Recognition of a Bacterial Metal-Binding Protein by an Antibody Fv

An aspartate on a helix is the landmark of this site on a bacterial metal-binding protein. A glutamate and a histidine precede it, and a loop carrying arginine and isoleucine lies nearby. The binder is an antibody Fv, numbered sequentially along VH and VL. All structures and binding outcomes here are computed predictions rather than measurements.

Target: MEPPKELEGHRFVGDKRIQRVHDLDSCAHEDVIGGICTSRSYATFGPDELREARNRGYKPAACCS

Starting Fv: VH: QVQLKESGPDLVQPSQTLSLTCTVSGFSFTNNSDHWVRQPPGKGLEWVGTLLVSGKTVYNSALKSRLSISRDTSKNQVFLKLSSLETEDTAMYYCTRVDLASNTGAALEYWGQGTSVTVSS VL: DIQMTQTTSSLSASLGDRVTFSCRASQDVDDYLNWYQQKPDGTVKLLIFYANRLQSGVPSRFSGSGSGTDYSLTIANLEQEDFATYFCQQSHSETRTFGSGTKLEIK

Folding the sequences together gives this model.
Amino acid sequence: MEPPKELEGHRFVGDKRIQRVHDLDSCAHEDVIGGICTSRSYATFGPDELREARNRGYKPAACCS
Amino acid sequence: QVQLKESGPDLVQPSQTLSLTCTVSGFSFTNNSDHWVRQPPGKGLEWVGTLLVSGKTVYNSALKSRLSISRDTSKNQVFLKLSSLETEDTAMYYCTRVDLASNTGAALEYWGQGTSVTVSS
Amino acid sequence: DIQMTQTTSSLSASLGDRVTFSCRASQDVDDYLNWYQQKPDGTVKLLIFYANRLQSGVPSRFSGSGSGTDYSLTIANLEQEDFATYFCQQSHSETRTFGSGTKLEIK
């Protein structure tokens, strides 16, 4: 599955629905990542780092940590 | 409004192949995965397998060697084939769908009413 | 495969009661935990996803809680239509698995 163009160059994507952050380098669950992208209920981070996602209230997803 | 309806034979013999069709009607989805779930009499729900949006299949390991799930998007149909039937394959069979736009963490959002299949000699 | 355990096969309760269903996963499912209701006629519907999010059209007397490996479904102020069987299910992995179900019976 390909991420939306807005996610190109981003490692971390936040699922706004449940406040979970996924590491796109390690996550392989197609339905979950696809749902985040297709719903358009996602966030990206600047800087693109787990610490930044945590600072914004996102918890790492287990399948991605 | 989305509706799913399972169809196929209600009585089949051991060693035969079960062929079920799920017909999807209502609003058309651009991104969905389709699933089959079954329930033997007096028992719980058992996930059978999934056909992902990519066309990849993921199967219950106990059924994998006998199982095929496919779809025909032009007819809005999803298919289940289960070969080498055993009496233990007697169950209610449900088709289900995940709409990726809803972002429910891959929860099974839409369910058909189910179709009863008996495997008996 | 991730095993889902619902140790209680049935519960008895009266109208107006509060009842809680338990579900344990064999490993951390990170809130990718869903609850389904199966009516006596076999009709199944999604109640809760992401452990505690209510599906559209589900009454607010239903709620979910838990994290990691331990999850619960609670129904407050039981109504006649709530007497059904409840299944938990993980969607953490692509090989989805259900618990064995807990039947709620009228006392």

Each variant is built on the incumbent, the best design so far, and compared with it.

VL Tyr32Asp replaces a CDR-L1 ring that hydrogen-bonds to target His22 and packs against it and Val32. Predicted engagement of the target wanes sharply, and the incumbent stays. No reliable pose emerges; aspartate is probably too short and polar to cover the surface the ring occupied.

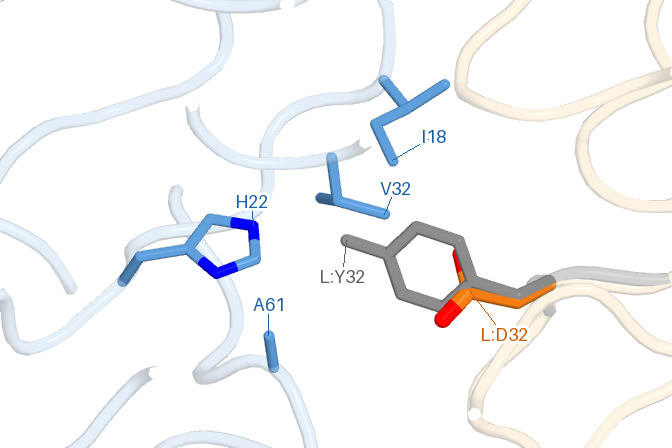
VL Tyr32Asp laid onto the earlier pose near target His22 and Val32, with the old side chain gray, the new orange and target residues blue. Here and below, any dashes link polar atoms that lie close in one sampled model; the text goes by what most predictions agree on, which may be fewer bonds.

VH Ser33Lys alters the CDR-H1 hydroxyl that hydrogen-bonds to the landmark aspartate, target Asp31. Our model estimates that it greatly diminishes binding. The complex cannot be placed with confidence. Although the charges are complementary, lysine is likely too long for a space that suits serine.

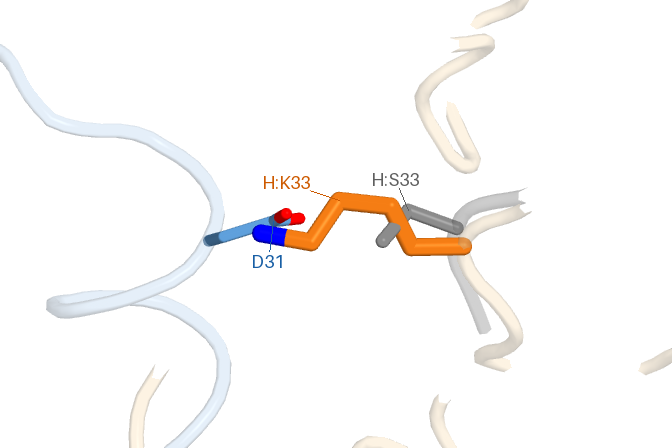
VH Ser33Lys laid onto the earlier pose beside target Asp31.

The next variant combines VH Leu52Asp/Asn103Asp with VL Glu94Gln. Leu52 rests on target Glu30; Asn103 hydrogen-bonds to target Asp15 and touches Gly35 and Ser39; Glu94 lies against target His29 and bonds to the Glu30 backbone. Predicted binding deteriorates badly, with no dependable pose. Both new aspartates would face target carboxylates, so repulsion is plausible, though no change is isolated.

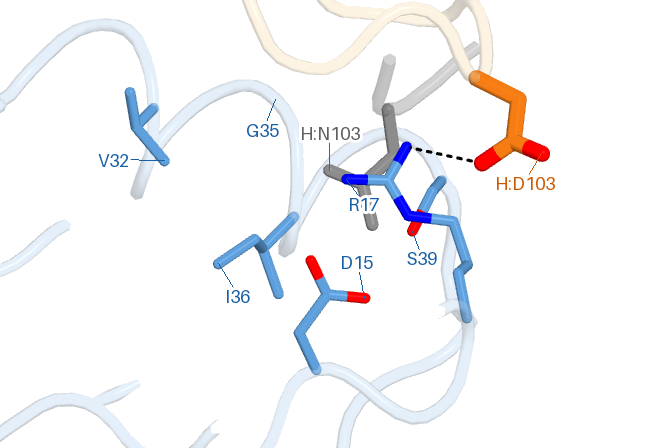
VH Asn103Asp with target Asp15, Gly35 and Ser39.

VH Val53Leu/Asn103Ser comes with VL Asp30Glu. Val53 grazes target Glu30, Asn103 bonds to target Asp15, and VL Asp30 pairs with target Arg20, touches Ala61 and Ala62, and bonds to the latter's backbone. With these changes, the binder is expected to bind less tightly. Its placement is uncertain, leaving the cause open, although serine may fall short of asparagine's partners.

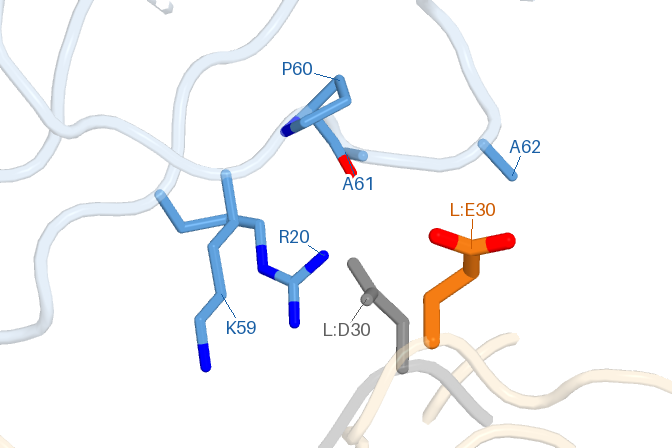
VL Asp30Glu with target Arg20, Ala61 and Ala62.

VH Lys56Arg/Ala106Val changes a CDR-H2 lysine with no steady contact and a CDR-H3 alanine resting on target Asp31. Predicted engagement intensifies, and this variant becomes the incumbent. Arg56 forms a salt bridge with target Glu30, while Val106 covers both Asp31 and Val32. The guanidinium's reach and the valine's added nonpolar surface may each contribute.

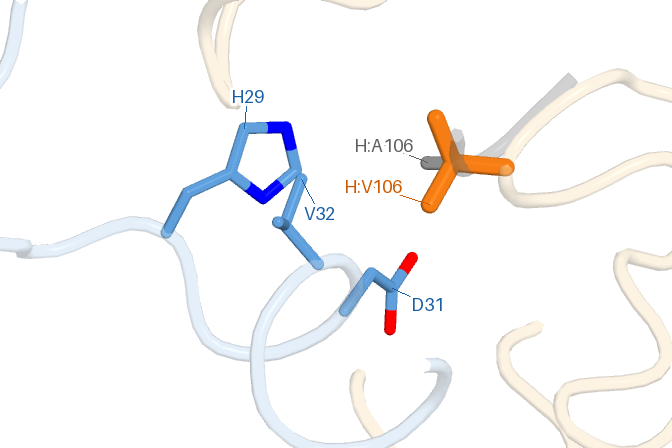
VH Ala106Val with target His29, Asp31 and Val32.

VH Ser33Gly with VL Tyr32Asn removes the hydroxyl bonded to target Asp31 and the ring that now touches target Ile18 and Val32 and bonds to His22. The model estimates much weaker binding and offers no trustworthy pose. Glycine has no side chain to bond with, and asparagine lacks the ring's breadth; either loss could matter.

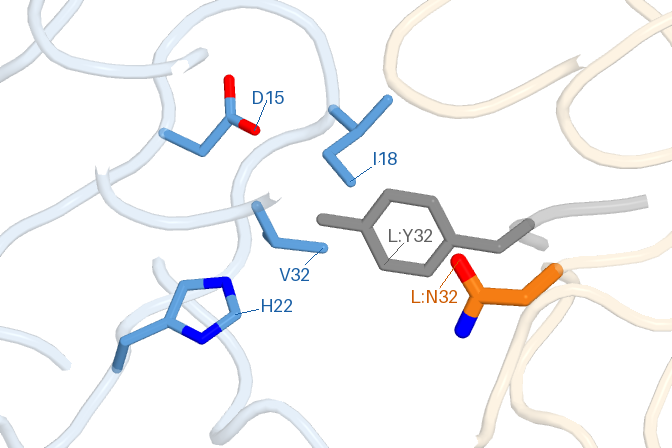
VL Tyr32Asn with target Ile18, His22 and Val32.

VH Gly105Phe adds a side chain where CDR-H3 only brushes target Arg17. Predicted binding improves, and the change is carried forward. The ring packs against target Arg17 and Ile18, and VH Asn103 gains a hydrogen bond to Arg17. VH Ser102 loses its backbone bond to that arginine, and VL Asp31 its salt bridge to target Arg20. Aromatic packing on the isoleucine and the arginine's long side chain apparently outweighs these losses.

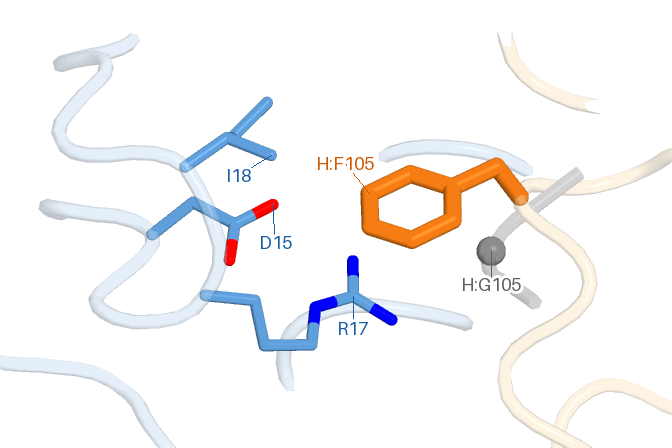
VH Gly105Phe with target Asp15, Arg17 and Ile18.

VH Phe29His is joined by VL Asp30Glu/Ser93Thr. Phe29 has no stable contact, Asp30 engages target Arg20 and Ala62, and Ser93 skims target His29. The binder is expected to bind more tightly, making this the incumbent. VL Glu30 keeps the salt bridge and backbone bond and adds packing on target Arg20 and Ala61; the other two changes add no contacts. The extra methylene may help, but it is not tested alone, and it also appeared in an earlier, unfavorable combination.

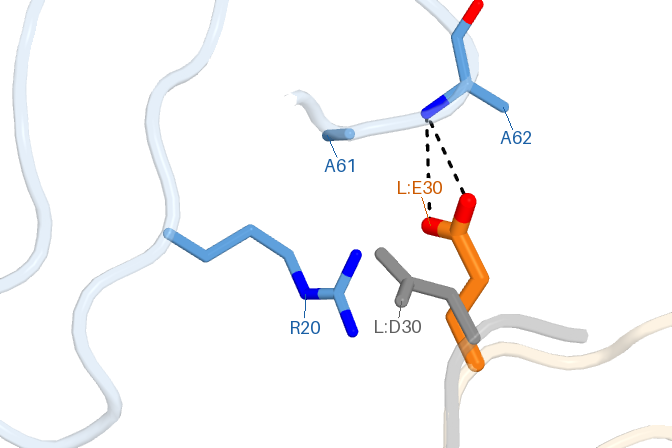
VL Asp30Glu with target Arg20, Ala61 and Ala62.

VH Ser33Ile/Arg56Tyr/Asn103Phe replaces the polar partners of target Asp31, Glu30 and Arg17, respectively. Computed engagement falls steeply, and no convincing arrangement is found. Bulky, largely nonpolar groups would probably crowd these charged residues while leaving them poorly satisfied.

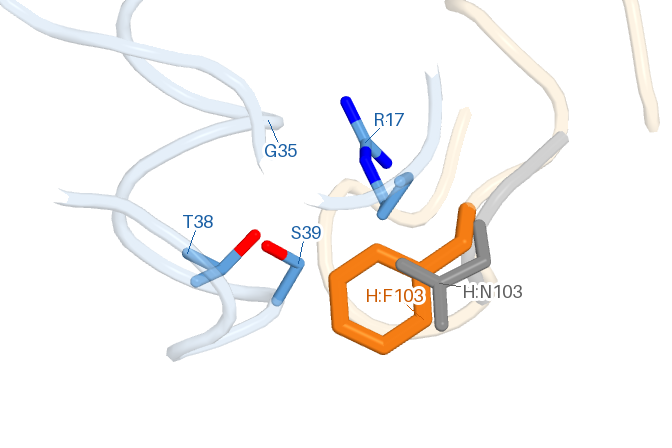
VH Asn103Phe laid onto the earlier pose near target Arg17, Gly35 and Ser39.

VL Glu94Gln, now alone, neutralizes the CDR-L3 residue that touches target His29 and bonds to the Glu30 backbone. Our model estimates that it diminishes binding. Glutamine still touches His29, but the backbone bond disappears, the pose shifts, and VH Ser33 loses target Asp31. The carboxylate, a stronger hydrogen-bond acceptor than an amide, may hold the Fv in register.

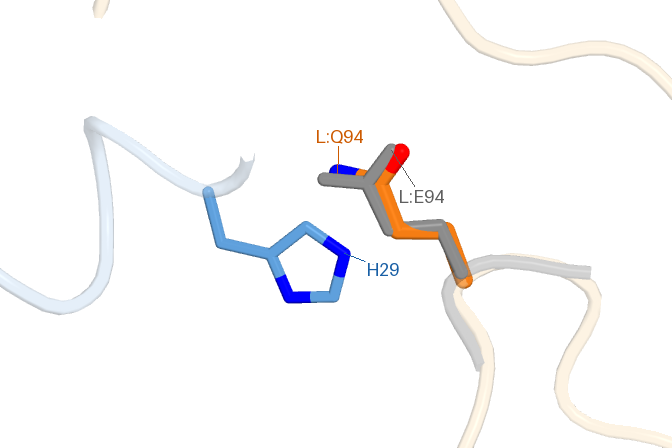
VL Glu94Gln beside target His29, with the old binder laid onto the new pose.

VH Asn103Asp/Val106Gly changes the CDR-H3 residues that bond to target Arg17 and cover Asp31 and Val32. Predicted binding deteriorates severely. Neither replacement keeps a steady contact, the Fv moves, and VH Leu100 loses its hold on target Asp31 and Thr38. Glycine likely leaves a gap and loosens the loop, and the aspartate forms no salt bridge with Arg17.

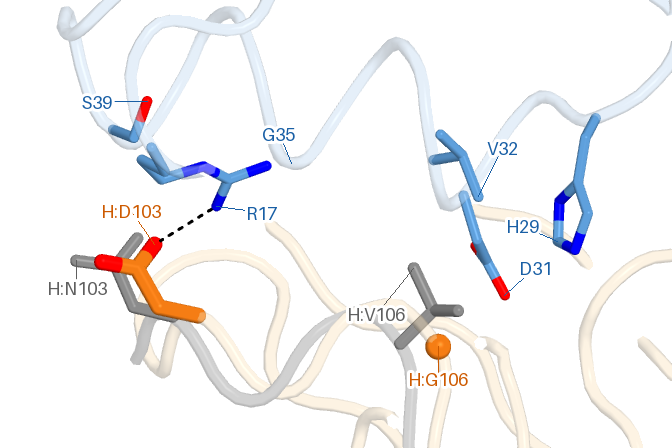
VH Asn103Asp/Val106Gly with target Arg17, Asp31 and Val32.

VL Glu30Ile replaces the carboxylate that pairs with target Arg20 and bonds to the Ala62 backbone. With it, the binder is expected to bind far less tightly. Isoleucine still packs on both residues but makes neither polar interaction, suggesting that charge and hydrogen bonding matter more here than bulk.

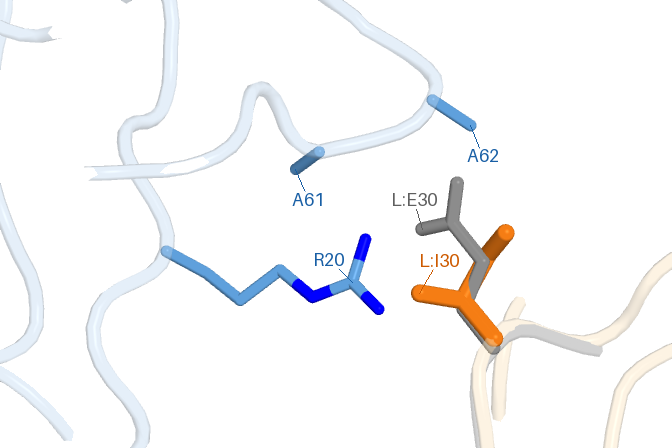
VL Glu30Ile with target Arg20, Ala61 and Ala62.

VL Arg96Glu reverses the CDR-L3 charge that forms a salt bridge with target Asp31. Predicted engagement wanes. Glu96 finds no lasting partner, and a new contact between VH Val106 and target His29 evidently does not compensate. The lost ion pair, perhaps compounded by repulsion, is the likely cause.

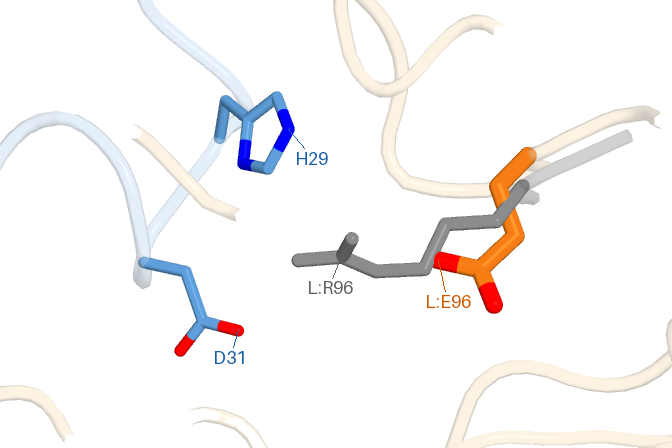
VL Arg96Glu with target His29 and Asp31.

VH Ser33Thr/Val98Gly/Phe105Gly alters the serine bonded to target Asp31, a valine at that aspartate's fringe, and the ring on target Arg17 and Ile18. The model estimates a large loss of binding and cannot settle on a pose. Removing the ring undoes an earlier gain, but previous designs docked without it, so the other changes probably contribute.

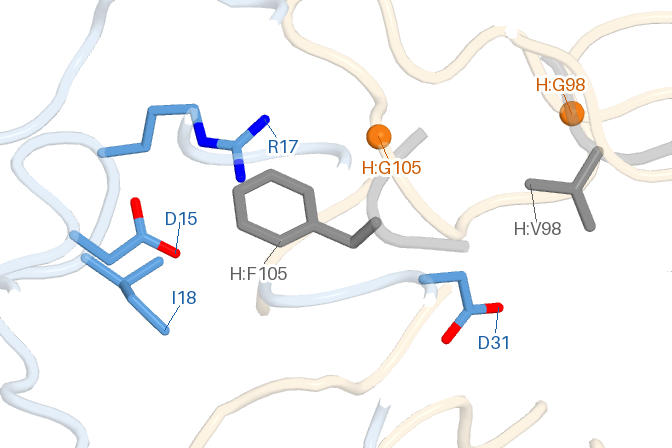
VH Phe105Gly/Val98Gly with target Arg17, Ile18 and Asp31.

VH Ser33His/Val98Asp/Leu100Arg changes the same serine and valine, plus a leucine that lies across target Asp31, Gly34 and Gly35 and bonds through its backbone to Thr38. Predicted binding drops drastically, without a credible pose. Histidine and arginine may crowd the helix, while the new aspartate would sit near a like charge.

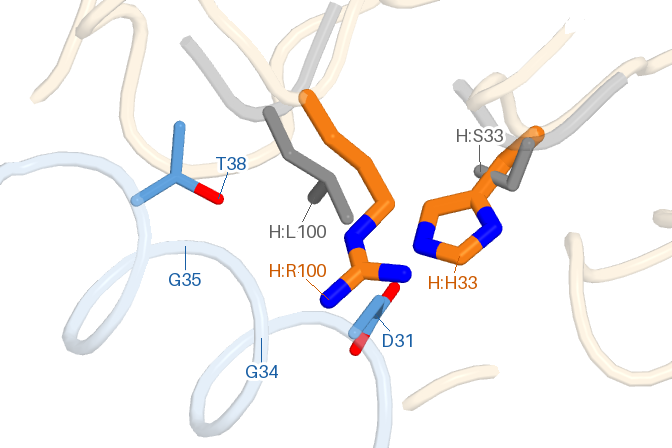
VH Leu100Arg/Ser33His with target Asp31, Gly34, Gly35 and Thr38.

VH Leu52Arg/Ser54Thr with VL Glu94Lys changes residues around target Glu30: the leucine packs on it, the serine hydrogen-bonds to it, and Glu94 bonds to its backbone and touches His29. The binder is expected to bind much less tightly. In a shifted pose, Arg52 lies on target His29 and Asp31, Thr54 touches Glu30 without bonding, Lys94 has no steady partner, and VH Ser33 loses Asp31. The added positive charges yield no salt bridges, seemingly because the geometry does not suit them.

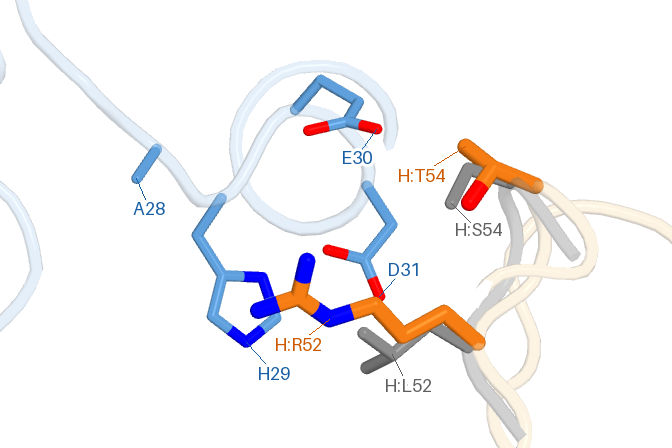
VH Leu52Arg/Ser54Thr with target His29, Glu30 and Asp31, the old binder laid onto the new pose.

The best design overall carries VH Phe29His/Lys56Arg/Gly105Phe/Ala106Val and VL Asp30Glu/Ser93Thr. It is predicted to bind far better than the starting Fv, with a confidently modelled interface.

Final Fv: VH: QVQLKESGPDLVQPSQTLSLTCTVSGFSHTNNSDHWVRQPPGKGLEWVGTLLVSGRTVYNSALKSRLSISRDTSKNQVFLKLSSLETEDTAMYYCTRVDLASNTFVALEYWGQGTSVTVSS VL: DIQMTQTTSSLSASLGDRVTFSCRASQDVEDYLNWYQQKPDGTVKLLIFYANRLQSGVPSRFSGSGSGTDYSLTIANLEQEDFATYFCQQSHTETRTFGSGTKLEIK

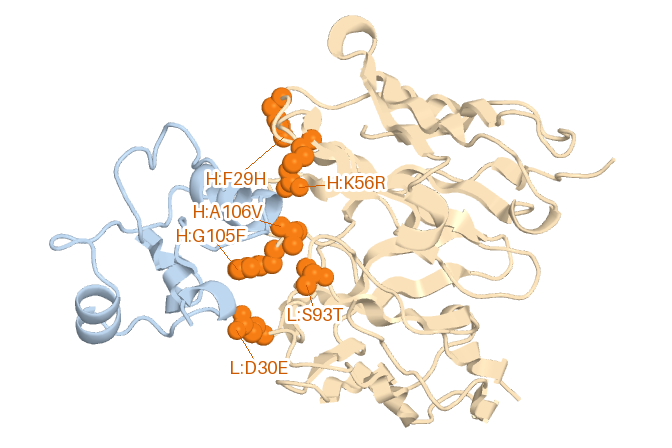
The final complex, with the target pale blue, the binder pale orange and side chains that differ from the start as orange spheres.

The predictions favor precisely placed partners for the target's acidic pair. Target Asp31 takes a small hydroxyl at VH 33 and an arginine at VL 96. Target Glu30 takes VH Leu52, Ser54 and Arg56, with the VL Glu94 carboxylate on its backbone. Target Arg20 calls for an acid at VL 30, glutamate in the best design.

Around these, the predictions favor an aromatic ring at VH 105 on target Arg17 and Ile18, tyrosine at VL 32 and valine at VH 106 on target Val32, and leucine at VH 100 along the helix. VH Asn103 supplies a neutral polar partner for Arg17, though its role is never isolated. They disfavor lengthening VH Ser33, shrinking VL Tyr32, removing the charge at VL 30 or 94, reversing it at VL 96, and adding charges simply because an opposite charge lies nearby.